User: The target is a copper amine oxidase-like N-terminal domain-containing protein from Loigolactobacillus.

Target sequence: MMNSIEDRISSYLQWNRPVTVVVDDHRLPVIGLMVNSQIYIPLKAYFQALNQKLVAQGFNVSGDYLGDQFEFTLGTKTLRINGISFPLDQAPFGSNQEIYVSAAFVAVLTRHTYEWAESDRLILFLPLDDANFEVSIAEFPPFSVLPKQFLHKDLGGDGHIPTLFWANAPKETKSFAVMLGDEHPIAAGYSYWNILGLPASATGVAAKDDLSRLTQRSYRGVAPMQSSGYHEYLFYIFALDEAKVATTGALNTIDDAKRVFHGHILDVGIYPTFAML

Starting minibinder: DFDFDFDFDYDFLRELGFDFESFRRFLIRLPREPRASREDIRRIMRMAEQWLYRRLAKRMLRRMSLEEAREAVRRYERVRENMYRFLDRLLD

The predicted pose of the binder on its target:
């Protein structure tokens, strides 16, 4: 006996792309979807987990999230909250008596940011507040190609240390760590710059700072291998709840850092840059 | 040059802390890179879009009047549309 086409489509969507949803360190009893590298959250199940209801009339959906009145229309890229229209990256859609919305939809509605943990197939929603940790670099914007002076001398650069700033670290912060991961498949997140134990009062790193005592791996400029294609160089600044984090293993990659700092990360600033030769 | 007809709101992007000109110069080189799949290029655009959206959302929720928020949304929607039209042309 063949299932209905609708049943087969619904099974494919749910079965093929299960995603764990975590909000404020609590796993919700809902299952997200991954479709074409986009994460969708089941909104009815999400609100049911909060003991709240949505109202749907045809394609129009409305509700109340902690006093914020919201509304949207399936198939459109607009979320209205208290009369303000917010653009959406993906249109909400209905399937199998559920309403699916993007991670960005949930982030805007519930005042969160989010991160995707590929290895765990997990979407993590973190609170968005006025103390939200922000990182900047003086010499170049995010999503840009690193200027030549920040390359290794063997590639004609100067090995210049970029000037990092950060603000609004969580009040509980006891230290910061700085790492620079190369996300190119060959490098697999290898970190070319490791500073640990920066004091809670730190607001940045500059070349003039004497950080030798805190530096496990000196910055000498990035050195992408010739003809390896483009590289993603991500600057990570970890706000940690301990003044000294005991390192019980290697700290060579960003994945090592996630393991070593596990349970102590209050927030992380990520500043993406590129290189190609 | 296929990118000369796009009316990017560079001032708005700069208000959000984003140098689209630098980003655009990187993007136009990617289709010729041996390890940059079409999906990789789309992922990079999604990363940039999500970064911009978070910056807009933070500002709208904390620092804007209703009228300012409506104008910021209109400007953002146009920028986002043009970024994806640019991407579609780039990958065409």
């Amino acid at each position: 006996m063949m299932n209905s086409i609708e049943d087969r489509i619904s099974s494919y969507l749910q079965w093929n792309r299960p995603v764990t949803v975590v909000v404020d360190d609590h796993r919700l009893p809902v299952i997200g979807l991954m479709v074409n590298s986009q994460i969708y959250i089941p909104l009815k199940a999400y609100f049911q987990a909060l003991n709240q209801k949505l109202v749907a009339q045809g394609f129009n959906v409305s509700g109340d999230y902690l006093g914020d009145q919201f509304e949207f229309t399936l198939g459109t890229k607009t979320l209205r909250i208290n009369g303000i229209s917010f653009p959406l990256d993906q249109a909400p859609f209905g399937s199998n008596q559920e309403i699916y919305v993007s991670a960005a939809f949930v982030a805007v509605l519930t005042r969160h940011t989010y991160e995707w943990a590929e290895s765990d197939r997990l979407i993590l929603f973190l609170p968005l507040d006025d103390a939200n940790f922000e990182v900047s670099i003086a010499e170049f914007p995010p999503f840009s190609v690193l200027p030549k002076q920040f390359l290794h001398k063997d590639l004609g650069g100067d090995g210049h240390i970029p000037t990092l700033f950060w603000a609004n670290a969580p009040k509980e912060t006891k230290s910061f760590a700085v790492m620079l991961g190369d996300e190119h498949p060959i490098a697999a997140g290898y970190s070319y710059w490791n500073i640990l134990g920066l004091p809670a009062s730190a607001t940045g790193v500059a070349a003039k700072d004497d950080l030798s005592r805190l530096t496990q791996r000196s910055y000498r400029g990035v050195a992408p291998m010739q003809s390896s294609g483009y590289h993603e160089y991500l600057f990570y600044i970890f706000a940690l709840d301990e003044a000294k984090v005991a390192t019980t293993g290697a700290l060579n990659t960003i994945d090592d850092a996630k393991r070593v700092f596990h349970g102590h990360i209050l927030d992380v600033g990520i500043y993406p840059t590129f290189a190609m030769l | 040059d296929f990118d000369f007809d796009f009316d990017f709101d560079y001032d708005f992007l700069r208000e959000l802390g984003f140098d689209f000109e630098s980003f655009r110069r990187f993007l136009i080189r990617l289709p010729r890179e041996p390890r940059a799949s079409r999906e990789d290029i789309r992922r990079i655009m999604r990363m940039a879009e999500q970064w911009l959206y978070r910056r807009l959302a933070k500002r709208m929720l904390r620092r804007m009047s209703l009228e300012e928020a409506r104008e910021a949304v209109r400007r953002y929607e146009r920028v986002r549309e043009n970024m994806y039209r640019f991407l579609d042309r780039l990958l065409d």

Model: All structures and binding outcomes here are predictions, with no measured affinities behind them.

User: The first candidate is A57V+K58R. The binder's A57 has no stable contact, while K58 touches the target's N132 and forms a salt bridge with E134. Is binding preserved, improved, or reduced?

Model: Greatly reduced, as predicted, with no reliable placement on the target. Arginine keeps the charge but may fit differently, though the two mutations can't be separated. The starting design remains the template, the best so far.

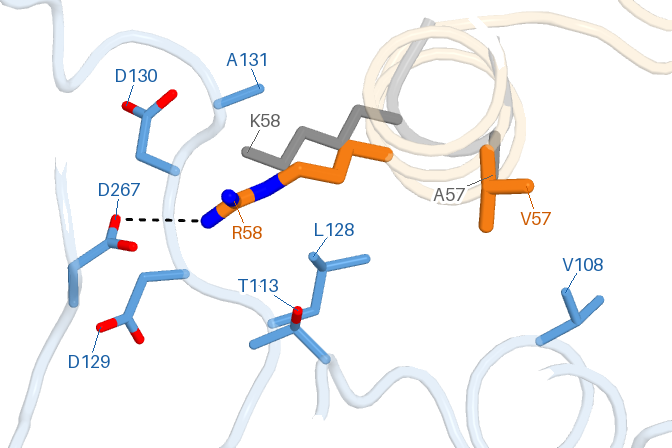
A57V+K58R near target V108, L128 and D267, with old side chains gray, new ones orange and target residues blue. Dashes in these pictures mark polar contacts in a single prediction; the discussion ignores those that don't recur across predictions.

User: S22 grazes target P141, F143 and S144, and A36 rests on target Y230. Up, down, or flat: binding after S22N+A36K?

Model: Down, in the prediction. N22 hydrogen-bonds to the target's F143 backbone, and K36 to its Y230 backbone while also pairing with E232. But binder F26 and R29 lose target M276, which may outweigh those polar gains.

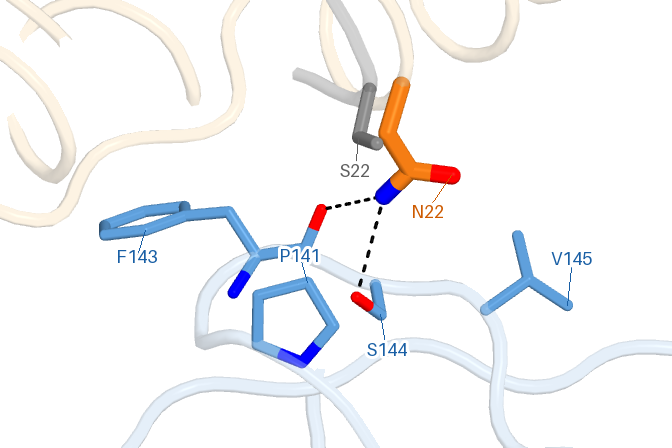
S22N beside target P141, F143 and S144.

User: E33, A48 and Y53 touch target M276, F143 and V108 respectively, and L61 skims target F86, V108 and L128. What happens to binding with E33F+A48V+Y53L+L61F?

Model: It likely goes down, and the binding mode becomes uncertain. Valine might crowd target F143, but any of the four could be responsible.

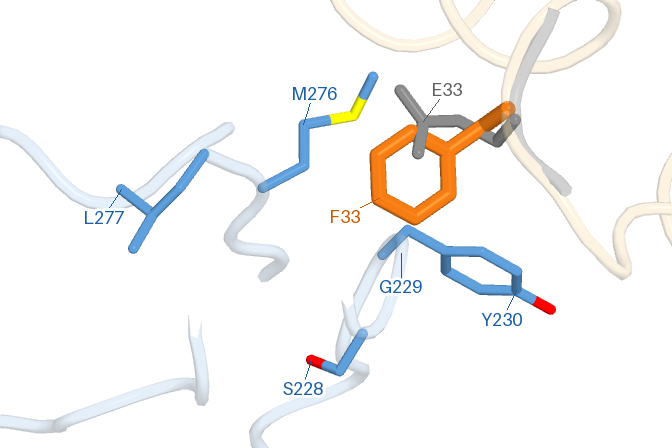
E33F near target Y230 and M276, overlaid on the template's pose.

User: L30 meets target Y230, and I44 meets target Y230 and F274. R46 and L66 brush target S37 and I84. Does L30D+I44V+R46S+L66V strengthen or weaken the complex?

Model: It is predicted to weaken it sharply, leaving no dependable pose. Adding a charge and trimming a side chain plausibly both spoil the greasy cover over those aromatic rings.

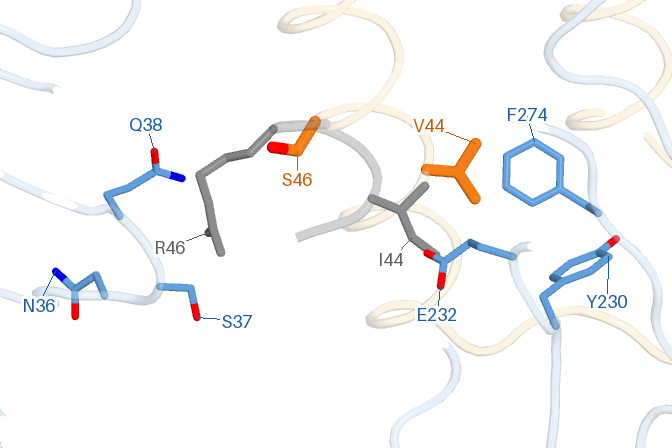
I44V and R46S near target S37, Y230 and F274.

User: W51 lies against target P142 and F143. With W51E, is binding tightened or loosened?

Model: Much loosened, by the look of the model, which finds no settled complex. This lone mutation suggests that the nonpolar patch needs a broad ring, which a small charged side chain can't replace.

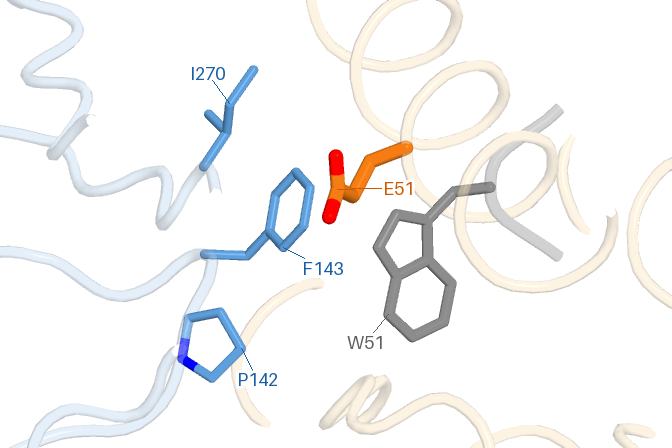
W51E beside target P142, F143 and I270.

User: F26 contacts target V145, Y230, F274 and M276. R35 touches target H184 and P185, Q50 touches target Y114, and L61 makes only light contact. Is binding preserved, improved, or reduced following F26W+R35K+Q50E+L61F?

Model: Predicted binding is greatly reduced, without a trustworthy pose. Tryptophan may be too large for the space F26 fills, though it isn't tested alone.

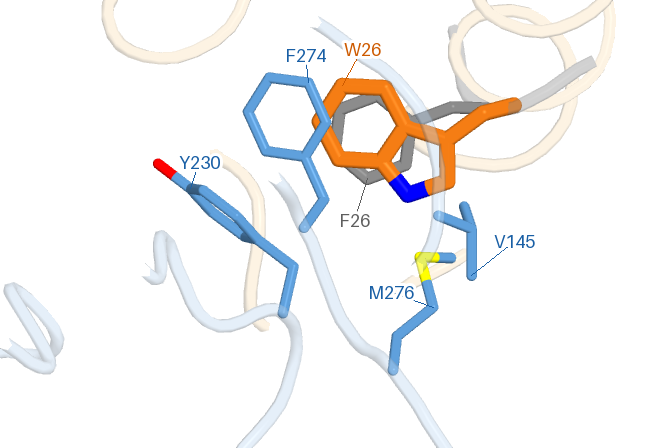
F26W among target V145, Y230, F274 and M276, overlaid on the template's pose.

User: F23 nestles against target F143 and F274, and E49 grazes target D89. Up, down, or flat after F23M+E49H?

Model: Far down, in the prediction, with no clear docking. Methionine is hydrophobic but lacks the flat ring that probably suits those two phenylalanines. E49H may also contribute.

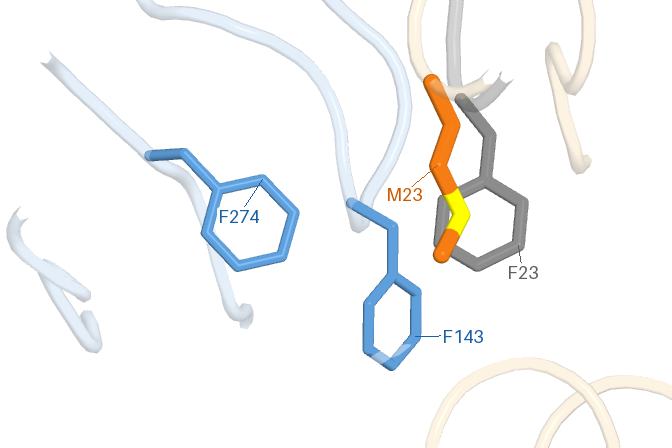
F23M beside target F143 and F274.

User: L30 covers target Y230, R35 meets target H184 and P185, E49 skims target D89, and K58 pairs with target E134. What happens with L30V+R35Q+E49D+K58I?

Model: Binding likely drops steeply, and the placement is unreliable. Isoleucine can't make the salt bridge and valine has less reach, so there are several possible causes.

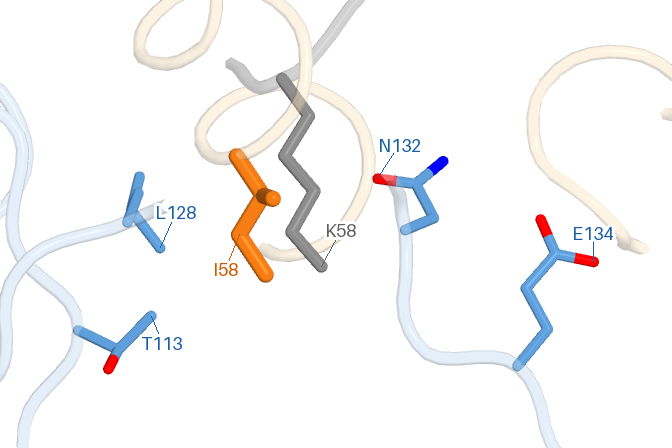
K58I near target L128, N132 and E134.

User: D19 touches target P141, and R35 lies along target H184 and P185. Does D19V+R35S strengthen or weaken the complex?

Model: It weakens it greatly in the model, with no firm pose. Serine may be too short to keep this binder loop against the target, though D19V could matter as much.

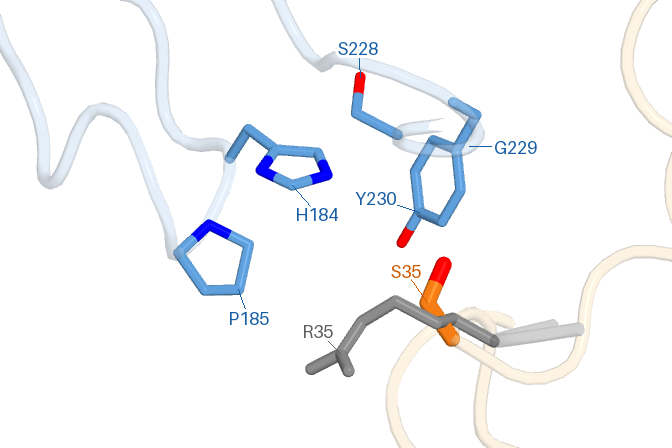
R35S near target H184, P185 and G229.

User: F23 sits against target F143 and F274, and R43 forms a salt bridge with target E232. With F23I+R43Y, is binding tightened or loosened?

Model: Considerably loosened, it seems, and no convincing complex is predicted. Removing an aromatic ring and a charge pair could each be costly.

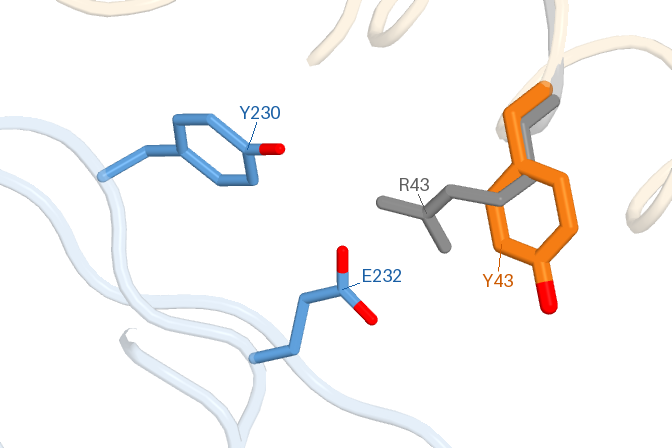
R43Y near target Y230 and E232, overlaid on the template's pose.

User: Q50 touches target Y114, D40 and R62 brush target Y230 and D129, and E77 has no lasting contact. Is binding preserved, improved, or reduced following D40I+Q50R+R62Q+E77R?

Model: Greatly reduced, by prediction, with the pose unresolved. The net charge becomes more positive, but these sparse contacts don't explain the loss.

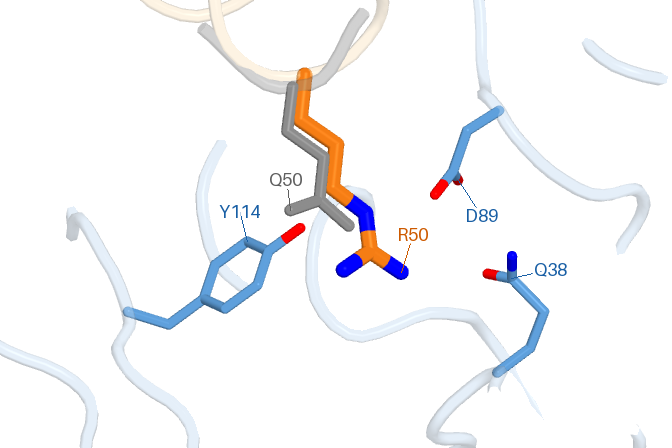
Q50R near target Q38, D89 and Y114, overlaid on the template's pose.

User: F26 fills the patch around target F274, K58 pairs with target E134, and R55 and L66 graze target E134 and I84. Up, down, or flat after F26H+R55Q+K58E+L66E?

Model: Far down, as computed, with no credible placement. Histidine is polar for that patch, and E58 would probably repel target E134.

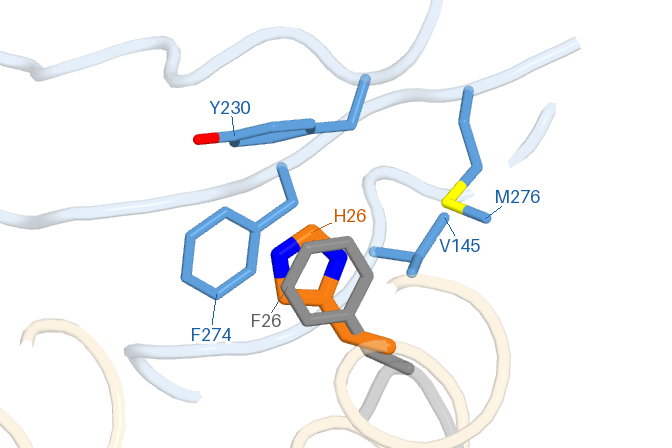
F26H among target V145, Y230, F274 and M276, overlaid on the template's pose.

User: W51 covers target P142 and F143, V73 touches target P87, L66 skims target I84, and R78 has no regular partner. What happens with W51R+L66F+V73R+R78K?

Model: Binding likely falls a long way, and the pose is in doubt. That fits position 51 disfavoring charge of either sign, although three other mutations come along.

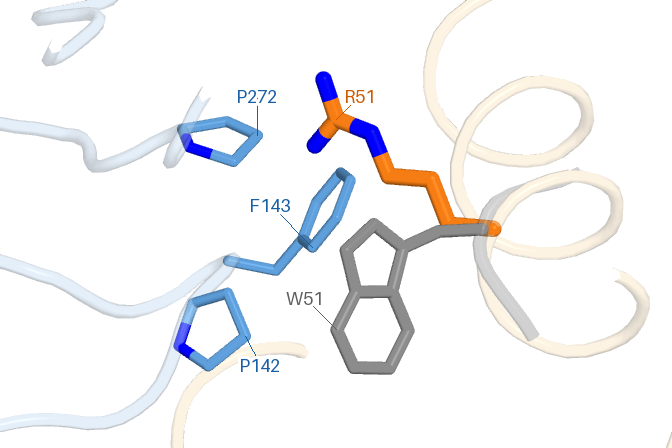
W51R near target P142, F143 and P272, overlaid on the template's pose.

User: F26 sits among target V145, Y230, F274 and M276, and Y53 meets target V108. Does F26A+Y53V strengthen or weaken the complex?

Model: It weakens it severely in the prediction, with no well-defined docking. Shrinking two aromatic side chains probably leaves gaps. The template is still the starting design.

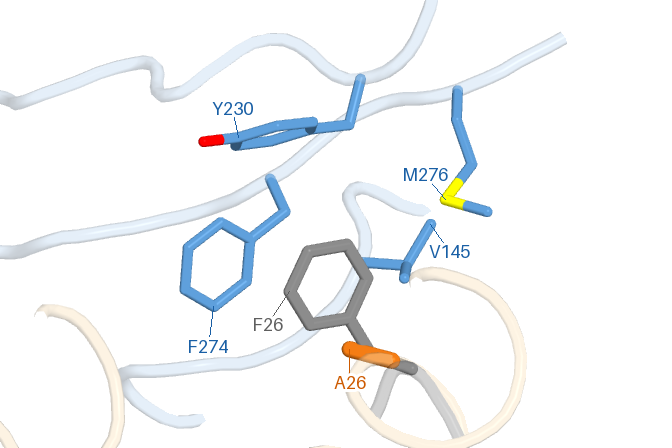
F26A among target V145, Y230, F274 and M276, overlaid on the template's pose.

User: S22 grazes target P141, F143 and S144, and A57 has no stable contact. M60 and L61 brush target F86, with L61 also near target V108 and L128. With S22I+A57V+M60I+L61Y, is binding tightened or loosened?

Model: Much tightened, by the look of the model, and this becomes the template. The pose shifts. I22 rests on target P141 and S144, V57 on target F86 and V108, and I60 on target F86. Y61 lies against target R111 and L128 and hydrogen-bonds to the V108 backbone.

Turning glancing contacts into snug, largely nonpolar ones probably explains the gain, though no single mutation can take credit. A57V also appears in the first candidate, so its company evidently matters.

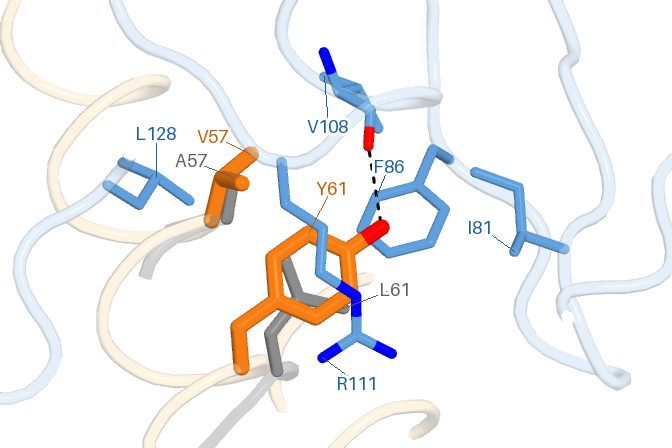
A57V and L61Y near target F86, V108, R111 and L128.

User: In this template, neither P31 nor Q50 holds a steady target contact. Is binding preserved, improved, or reduced following P31R+Q50D?

Model: Improved, as predicted, and both mutations carry forward. R31 still has no partner, and D50 only skims target Y114. Elsewhere, binder R54 gains a hydrogen bond to target Y114, and binder D19 regains target P141, lost in the pose shift. The effect may be indirect, as the mutated residues' contacts don't explain it.

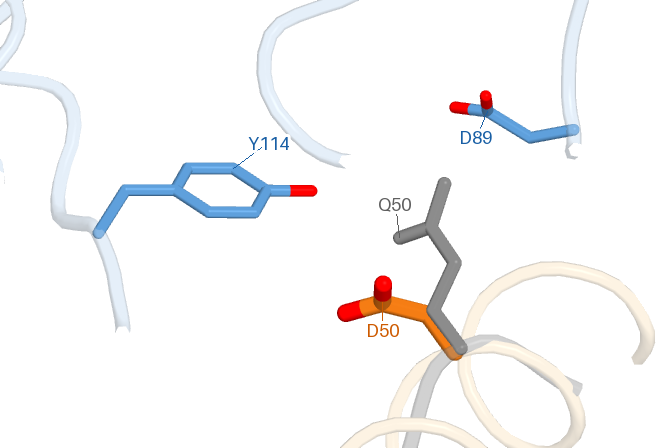
Q50D near target D89 and Y114.

User: R62 now touches target N132. Up, down, or flat: binding after R62T?

Model: Up, in the prediction, so it joins the template. T62 contacts both target D130 and N132, and binder D50 gains a hydrogen bond to target Y114. The compact threonine may sit against the D130 loop more easily than a long arginine.

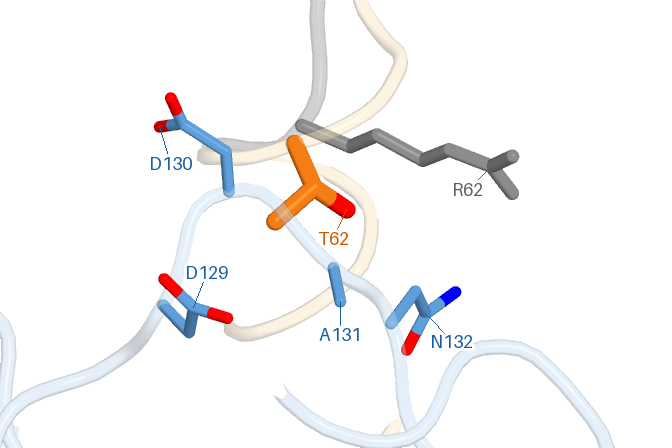
R62T beside target D129, D130 and N132.

User: Which design is best overall, and what does this target want?

Model: The best is this last template, carrying S22I+P31R+Q50D+A57V+M60I+L61Y+R62T. It is predicted to bind far better than the start, with a confidently modelled interface.

Final sequence: DFDFDFDFDYDFLRELGFDFEIFRRFLIRLRREPRASREDIRRIMRMAEDWLYRRLVKRIYTRMSLEEAREAVRRYERVRENMYRFLDRLLD

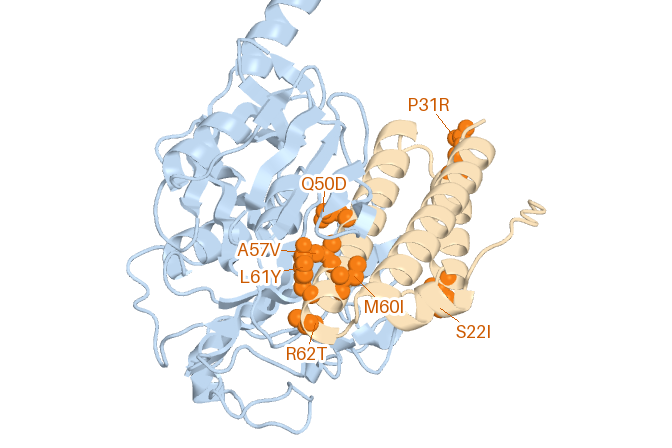
The final complex, with the target pale blue, the binder pale orange and side chains that differ from the start as orange spheres.

The predictions favor a hydrophobic core in which binder F23, F26, L30, I44 and W51 cover target P142, F143, V145, Y230, F274 and M276, with I22 at its edge. They also favor filling a second patch, at target F86, V108 and L128, with branched V57 and I60 and a tyrosine at 61 that both packs and hydrogen-bonds.

Around these, the favored design has polar partners: binder R43 for target E232, R55 and R59 for target E134, K58 for target D267, R35 for the target backbone at Q226 and S227, and D50 and R54 for target Y114. Position 62 favors threonine over arginine.

The predictions argue against charge at 51, replacing F23 or F26, shortening the core side chains, and giving up nonpolar contact for extra polar bonds. Only W51E and R62T are tested alone, so the other preferences are inferred from combinations and modelled contacts.